The starting design was a nanobody placed against a largely helical surface of a nucleotidyltransferase from Cyanophyceae. All structures and binding effects described here came from computation, not from measurement.

Target sequence: MSSRSWQLRVQDILERIDAISELVIEVSFEDVQNNISLTKAILFDLLVIGEASANIDELIRQKYPEIPWRDIISMRNLVIHEYFRVSLEILWDTVKNDLPTLKQQLQNLLEKESQSSQ

Starting nanobody: QVQLQESGGGLVQAGGSLRLSCAASGNSYRIAAMGWYRQAPGKEREFVASIFLDDNTSYADSVKGRFTISRDNAKNTVYLQMNSLKPEDTAVYYCAVRGFFGSRTVTRAKYWGQGTQVTVSS

Predicted structure:
Amino acid sequence: MSSRSWQLRVQDILERIDAISELVIEVSFEDVQNNISLTKAILFDLLVIGEASANIDELIRQKYPEIPWRDIISMRNLVIHEYFRVSLEILWDTVKNDLPTLKQQLQNLLEKESQSSQ
Amino acid sequence: QVQLQESGGGLVQAGGSLRLSCAASGNSYRIAAMGWYRQAPGKEREFVASIFLDDNTSYADSVKGRFTISRDNAKNTVYLQMNSLKPEDTAVYYCAVRGFFGSRTVTRAKYWGQGTQVTVSS
Repeated sequence: MSSRSWQLRVQDILERIDAISELVIEVSFEDVQNNISLTKAILFDLLVIGEASANIDELIRQKYPEIPWRDIISMRNLVIHEYFRVSLEILWDTVKNDLPTLKQQLQNLLEKESQSSQ
Repeated sequence: QVQLQESGGGLVQAGGSLRLSCAASGNSYRIAAMGWYRQAPGKEREFVASIFLDDNTSYADSVKGRFTISRDNAKNTVYLQMNSLKPEDTAVYYCAVRGFFGSRTVTRAKYWGQGTQVTVSS
């Protein structure tokens, strides 16, 4: 099968992180609490991030253990089955504090892998 | 807002067992993940174990095979079963609510309990 499909999954993750960033420009936690459509949009993008992470080659995931792959994939399972149990405070913290770090980690991963393929 | 109350600590001989409990109150149906952390005297707080709402678990290498984290949703309580205790397990044990990511990272815990002392004598 395609040995490079993991690169597309990483791009999918980066696109969804950027989409969430755009959704929350000048948005406060109070705004999220009062906007179910916004909350659903964020949750859908987090679901896509988790699904794409689950489809990245295990060997690649093992090379970058600083990236919290198990947590990201578990987040997808939570959203699919238990979204009504998702703390809005935890959701907001993830968006504001965890996603920017994940973006940097994935950009570094792509850079390092492109250098290795030479 | 989430309130956490730990219990079950105490003095135990090496090789013994203890079960710690963490009761969560407040809007706990929205908690994504809970974890146990510990802090020995003069040392930094460290990760012990975590459990997600989907029952995925993670453990520090130093406790794998000896400690088991579990959850009782009916009681809104998380447990840490500690077997084969060693003197180096002596610490204050903290329950915490975590964000979605960084299950092993202390700095990502959002809410902390007050802690319960575990002392393992040789």

Residues are numbered sequentially along each chain, not by an antibody scheme. The binder's CDR3 laid F100 and F101 on a hydrophobic patch around target M75, L78, I90 and L91, while its R98, R108 and K110 paired with target D71, D93 and D98. CDR2 lay along the target helix bearing S74 and N77, and CDR1 reached target R85. Each trial was compared with the reference, the best design up to that point, initially this one.

The first trial altered the binder by R30→Q, I31→L and R108→P. R30 had rested on target R85, I31 had no steady contact, and R108 had formed salt bridges with target D93 and D98. The predicted grip stayed about as it was, and the reference was unchanged. L31 reached target L78, E82 and R85, while Q30 only grazed R85 and P108 lost contact. Gains and losses may have cancelled.

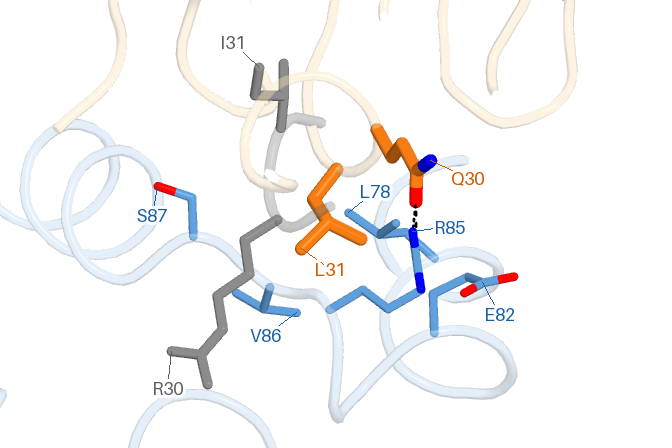
R30→Q and I31→L near target L78, E82 and R85, with the old binder overlaid on the new pose, old side chains gray, new ones orange and target residues blue. Only one of the repeated predictions is pictured each time, with dashes for its possible hydrogen bonds; some don't hold up in repeat predictions, and the text doesn't count them.

Next came F52→K, L53→I and K110→H. F52 had packed against target D71 and S74, L53 against target L78, and K110 had paired with target D93. With these in place, predicted binding was weaker, and they were dropped. The variant could not be placed reliably on the target, and no single substitution could be blamed.

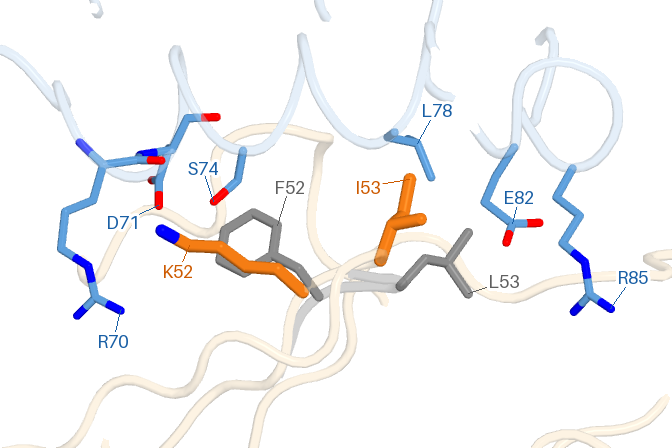
F52→K and L53→I, overlaid on the earlier pose, near target D71, S74 and L78.

T57→E replaced a CDR2 threonine that just brushed target R70. Its computed effect on binding was neutral, and it was not kept. E57 hydrogen-bonded to R70 through its own backbone, so the added negative charge apparently contributed little.

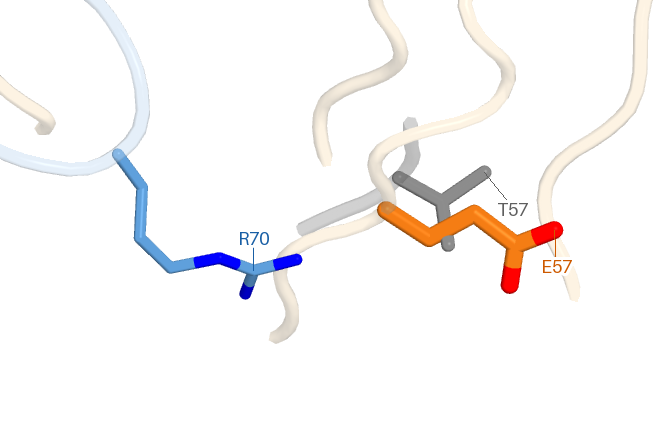
T57→E beside target R70.

F101→L changed a CDR3 ring that had touched target P68, D71, I72, M75, T94, D98, L99 and L102. The modelled grip tightened, and this variant became the reference. L101 packed against target D71, I72 and D98, and binder R30 gained a salt bridge with target E82. Since the leucine touched less, the gain may have come from an easier fit between the helices, where a rigid ring could have been crowded.

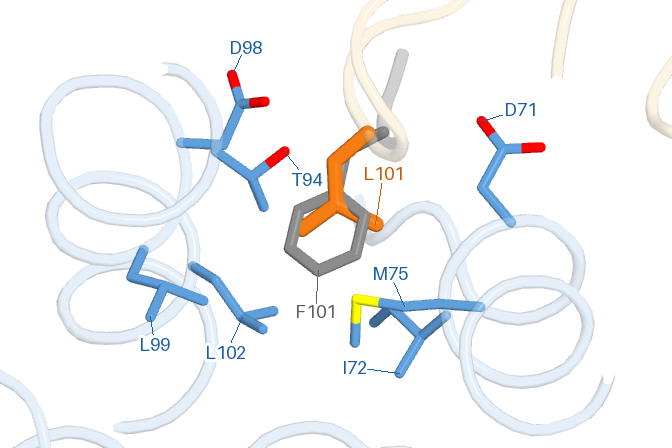
F101→L among target D71, I72, M75 and D98.

D54→I removed a CDR2 aspartate that hydrogen-bonded to target S74 and N77. With it, binding was predicted to be much stronger, and the substitution was carried forward. I54 itself made no steady contact, but binder F52 now packed on target M75 and L78, and binder L53 on target N77, while a few neighboring contacts lapsed. Removing a charged group that is costly to strip of water may have let the loop settle onto the helix.

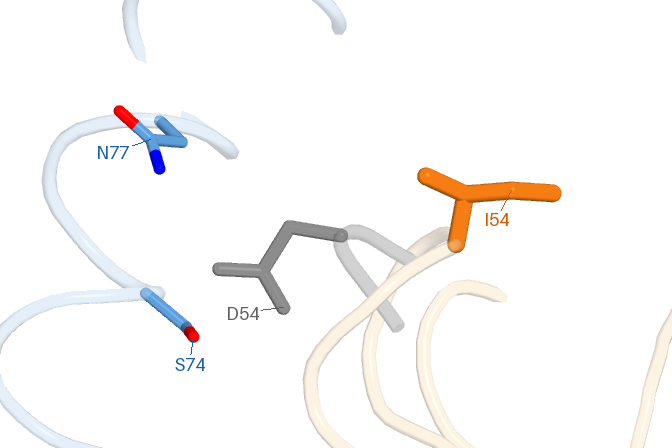
D54→I near target S74 and N77.

R108→S shortened the CDR3 arginine that bridged to target D93 and D98 and leaned on N97. The expected effect was neutral, so the arginine stayed. S108 lost touch with the target, while binder R30 and S103 gained backbone hydrogen bonds to target R85 and D71, respectively. The salt bridges seemed dispensable here, perhaps because water competes well for such charges.

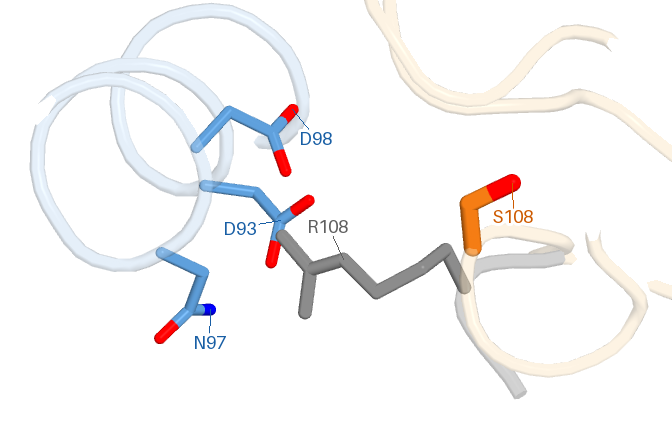
R108→S near target D93, N97 and D98.

The following trial combined Y29→V, F52→L and F100→W. Y29 had lain against target R85 and S87, F52 against target D71, S74, M75 and L78, and F100 in the patch formed by target M75, L78, V86, I90, L91 and T94. The predicted grip loosened greatly, and the set was discarded. W100 reached further, to target L43 and L46, but L52 kept only S74, V29 lost contact, and binder D55 and N56 lost bonds to target R70 and D71. The larger ring may have displaced CDR2, or the smaller residue at 52 may have failed to hold it down; the trial could not separate these.

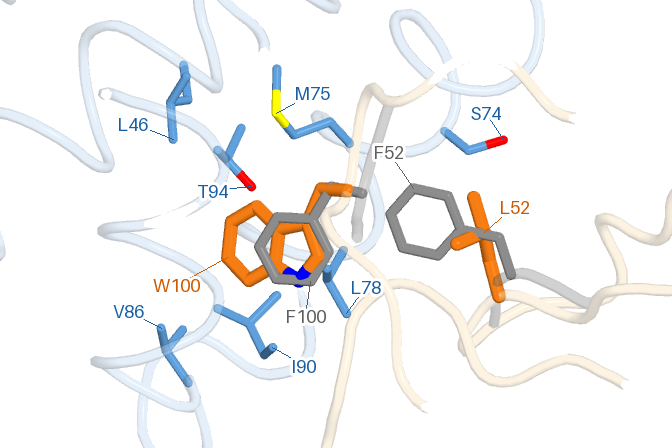
F100→W and F52→L near target L46, S74, M75, L78 and I90.

L101→A trimmed the leucine that by then packed on target D71, I72, M75, T94 and D98. Computed binding was far weaker than for the reference, which was retained. No dependable pose emerged. Alanine probably left the site underfilled; together with the phenylalanine result, this suggested a preference for a medium-sized hydrophobic side chain.

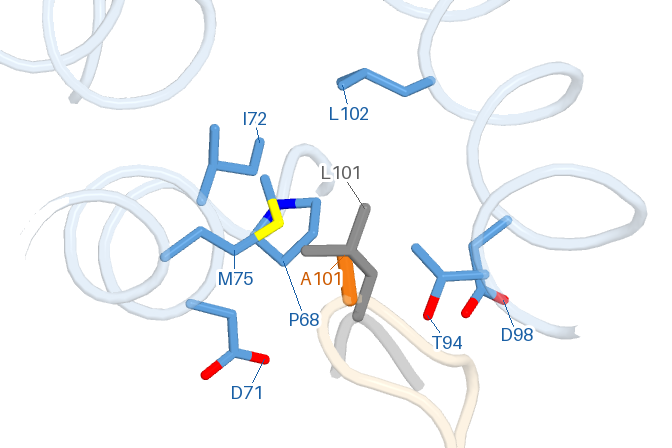
L101→A among target D71, I72, M75 and T94.

S103→A changed a CDR3 serine with no steady target contact in the reference. The predicted effect was neutral, and the serine remained. A103 skimmed target D71, and binder K110 gained packing on target D93. The hydroxyl apparently mattered little.

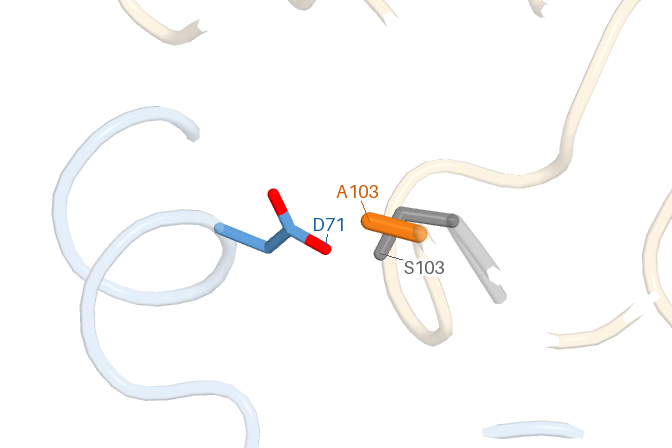
S103→A beside target D71.

L53→K put a charge where CDR2 had packed against target N77 and L78. The modelled hold became much looser, and the leucine was kept. The complex could no longer be predicted with confidence. Lysine was likely a poor cover for the nonpolar L78, even with the acidic target E82 nearby.

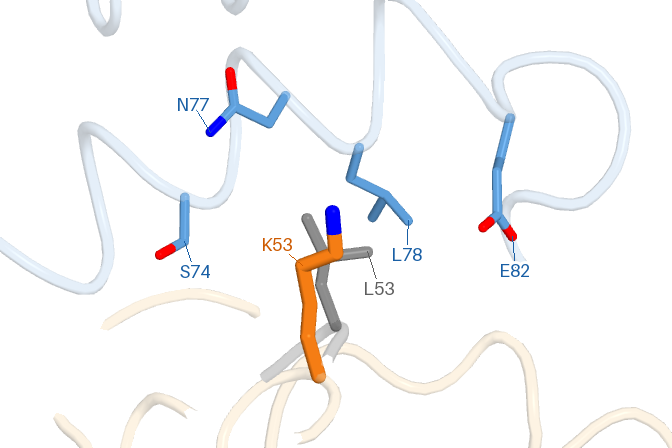
L53→K near target N77, L78 and E82.

N56→R replaced an asparagine that hydrogen-bonded to the backbone of target R70 and to target D71 and S74. With arginine there, binding was expected to be far weaker, and the reference stood. The variant had no well-defined placement. A short amide can both donate and accept hydrogen bonds at close range, whereas arginine was probably too long and brought a positive charge toward R70.

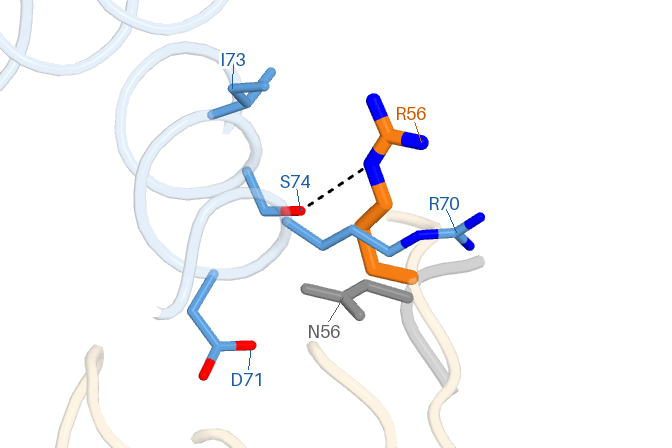
N56→R near target R70, D71 and S74.

F52→H exchanged the ring lying across target D71, S74, M75 and L78 for a smaller, polar one. The computed effect was a large reduction in binding, and it was not adopted. The pose was too uncertain to read contacts from. Ring shape alone seemed insufficient, presumably because M75 and L78 favor a broad nonpolar partner.

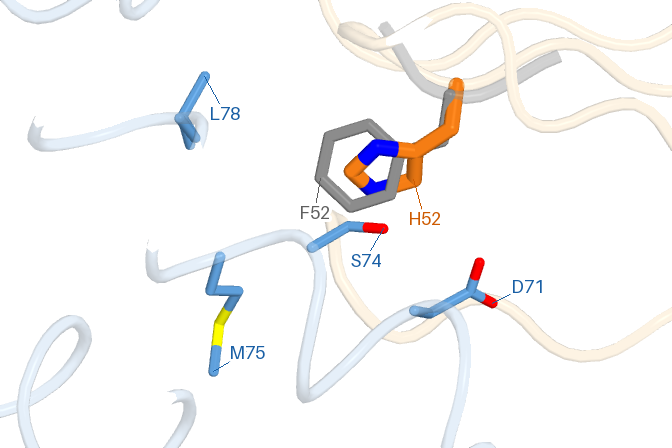
F52→H near target D71, S74, M75 and L78.

R98→E reversed the charge of the binder residue that formed a salt bridge with target D71. The predicted grip weakened sharply, so the arginine was retained. No convincing complex was found. Glutamate would have turned an attraction into a repulsion, although this did not show how a neutral residue would fare.

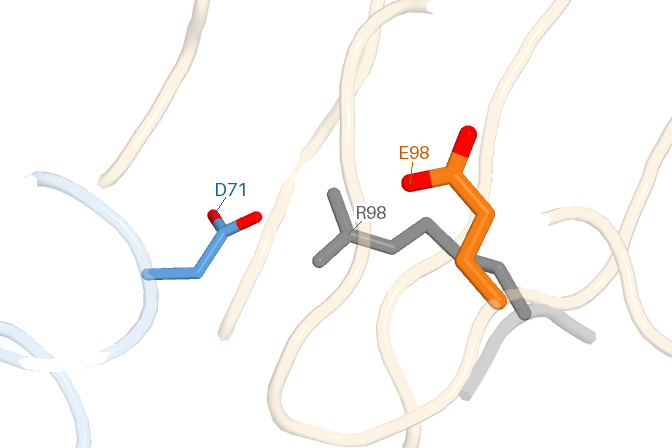
R98→E beside target D71.

R108→L revisited the arginine in contact with target D93, N97 and D98. With leucine in place, modelled binding was far weaker, and the reference was unchanged. L108 made no steady contact, and binder R30 lost its packing on target E82. Serine had given up the same salt bridges without evident cost, so the contacts did not explain the drop. Leucine may have been unsuited to this polar setting or disturbed the loop.

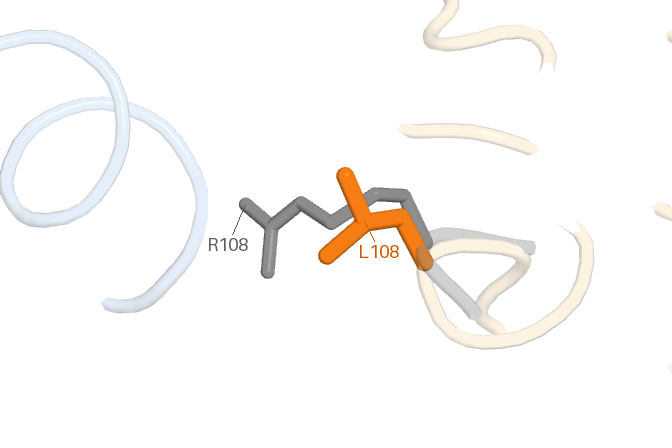
R108→L, with the old binder overlaid on the new pose and no target residue near enough to draw.

Y29→A removed the CDR1 ring resting on target R85 and S87. The predicted effect was an improvement, and the variant became the reference. A29 barely reached target F84 and R85, while binder A32 gained packing on target L78 and binder L53 on target E82. Binder R30 lost its salt bridge with E82 but also moved away from the like charge of R85, which framework R71 of the binder now approached. Losing the tyrosine may have let the neighboring loops sit closer.

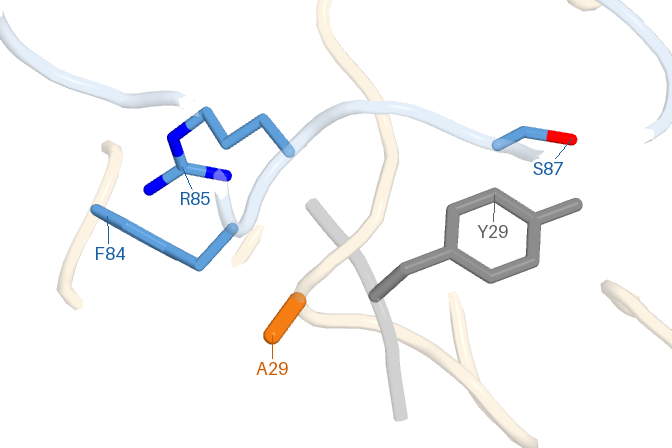
Y29→A near target F84, R85 and S87.

F52→K was then tried alone, again replacing the ring over target D71, S74, M75 and L78. The computed grip loosened greatly, and the phenylalanine stayed. K52 formed a salt bridge with D71, but the pose shifted, and binder A32 and L53 lost their packing on target L78, N77 and E82. New contacts elsewhere, with target E89 and D93, did not compensate. As with histidine, losing the nonpolar cover was the likely cost.

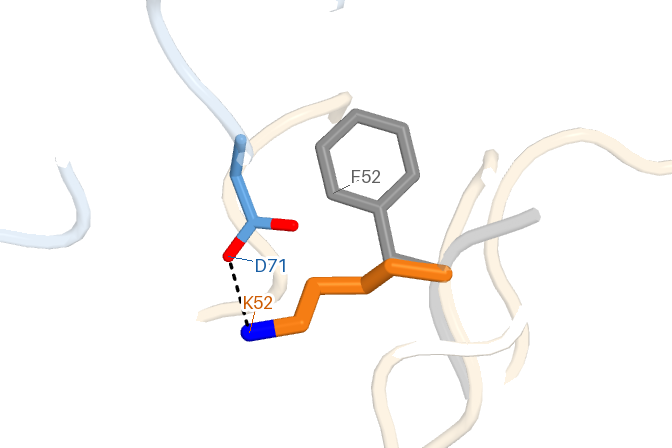
F52→K beside target D71, with the old binder overlaid on the new pose.

A29→L, G99→T and S103→G were made together. All three original residues had only grazed the target: A29 at F84 and R85, G99 at I90, and S103 at D71. With the three in place, predicted binding was stronger, and they were kept. L29 and G103 remained marginal, but T99 packed on target D93 and hydrogen-bonded to target D98. The binder backbone also gained hydrogen bonds, from F100 to target T94 and from L101 and G102 to target D98, while L101 left T94 and binder R108 lost its bridge to D93. CDR3 appeared to have reseated, though no one substitution could be credited.

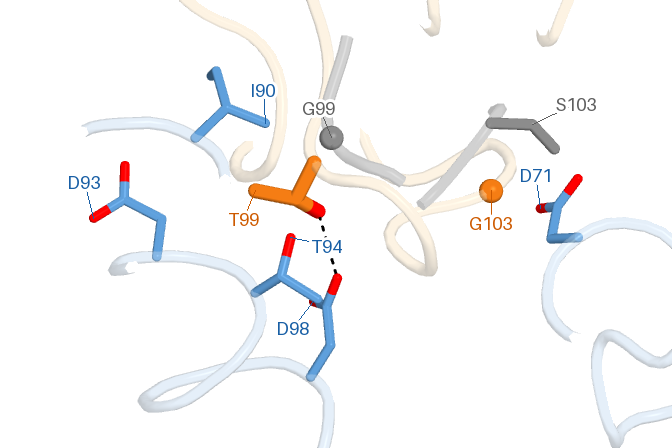
G99→T and S103→G near target D71, D93, T94 and D98.

That variant was the best overall, with a confidently modelled interface and far stronger predicted binding than the start. It carried Y29→L, D54→I, G99→T, F101→L and S103→G.

Final nanobody: QVQLQESGGGLVQAGGSLRLSCAASGNSLRIAAMGWYRQAPGKEREFVASIFLIDNTSYADSVKGRFTISRDNAKNTVYLQMNSLKPEDTAVYYCAVRTFLGGRTVTRAKYWGQGTQVTVSS

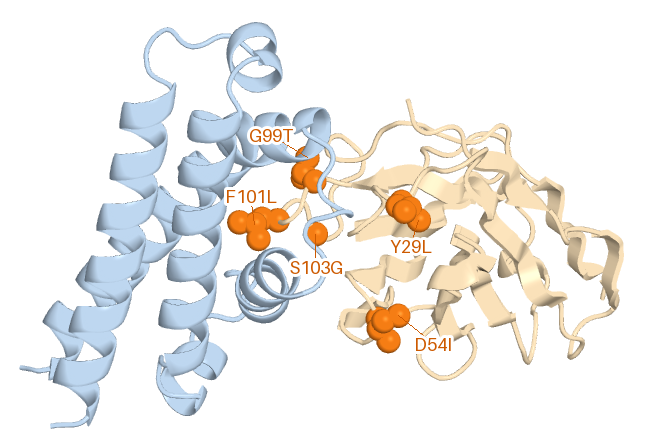
The whole final complex, with the target pale blue, the binder pale orange and side chains that differ from the start as orange spheres.

The predictions favor a binder that covers the target's hydrophobic patch with well-fitted nonpolar side chains: phenylalanine at binder position 52 over target M75 and L78, leucine at 53 against target N77 and L78, and leucine at 101, in preference to phenylalanine or alanine, beside target I72. Binder F100 sat against target I90 and L91 in every reference, but was never varied alone. Around this core, they favor a short amide at binder 56 for target R70, D71 and S74, and arginine at 98 facing target D71. CDR3 hydrogen bonds to target T94 and D98 also accompanied the best result.

At the binder's edges, isoleucine was preferred to aspartate at 54 and alanine to tyrosine at 29, while 57 and 103 tolerated the changes tried and 108 accepted serine. The predictions argue against polar or charged residues at 52, lysine at 53, arginine at 56, an acid at 98 and leucine at 108. On this surface, they rewarded how well the loops sat together more than how much any one side chain touched.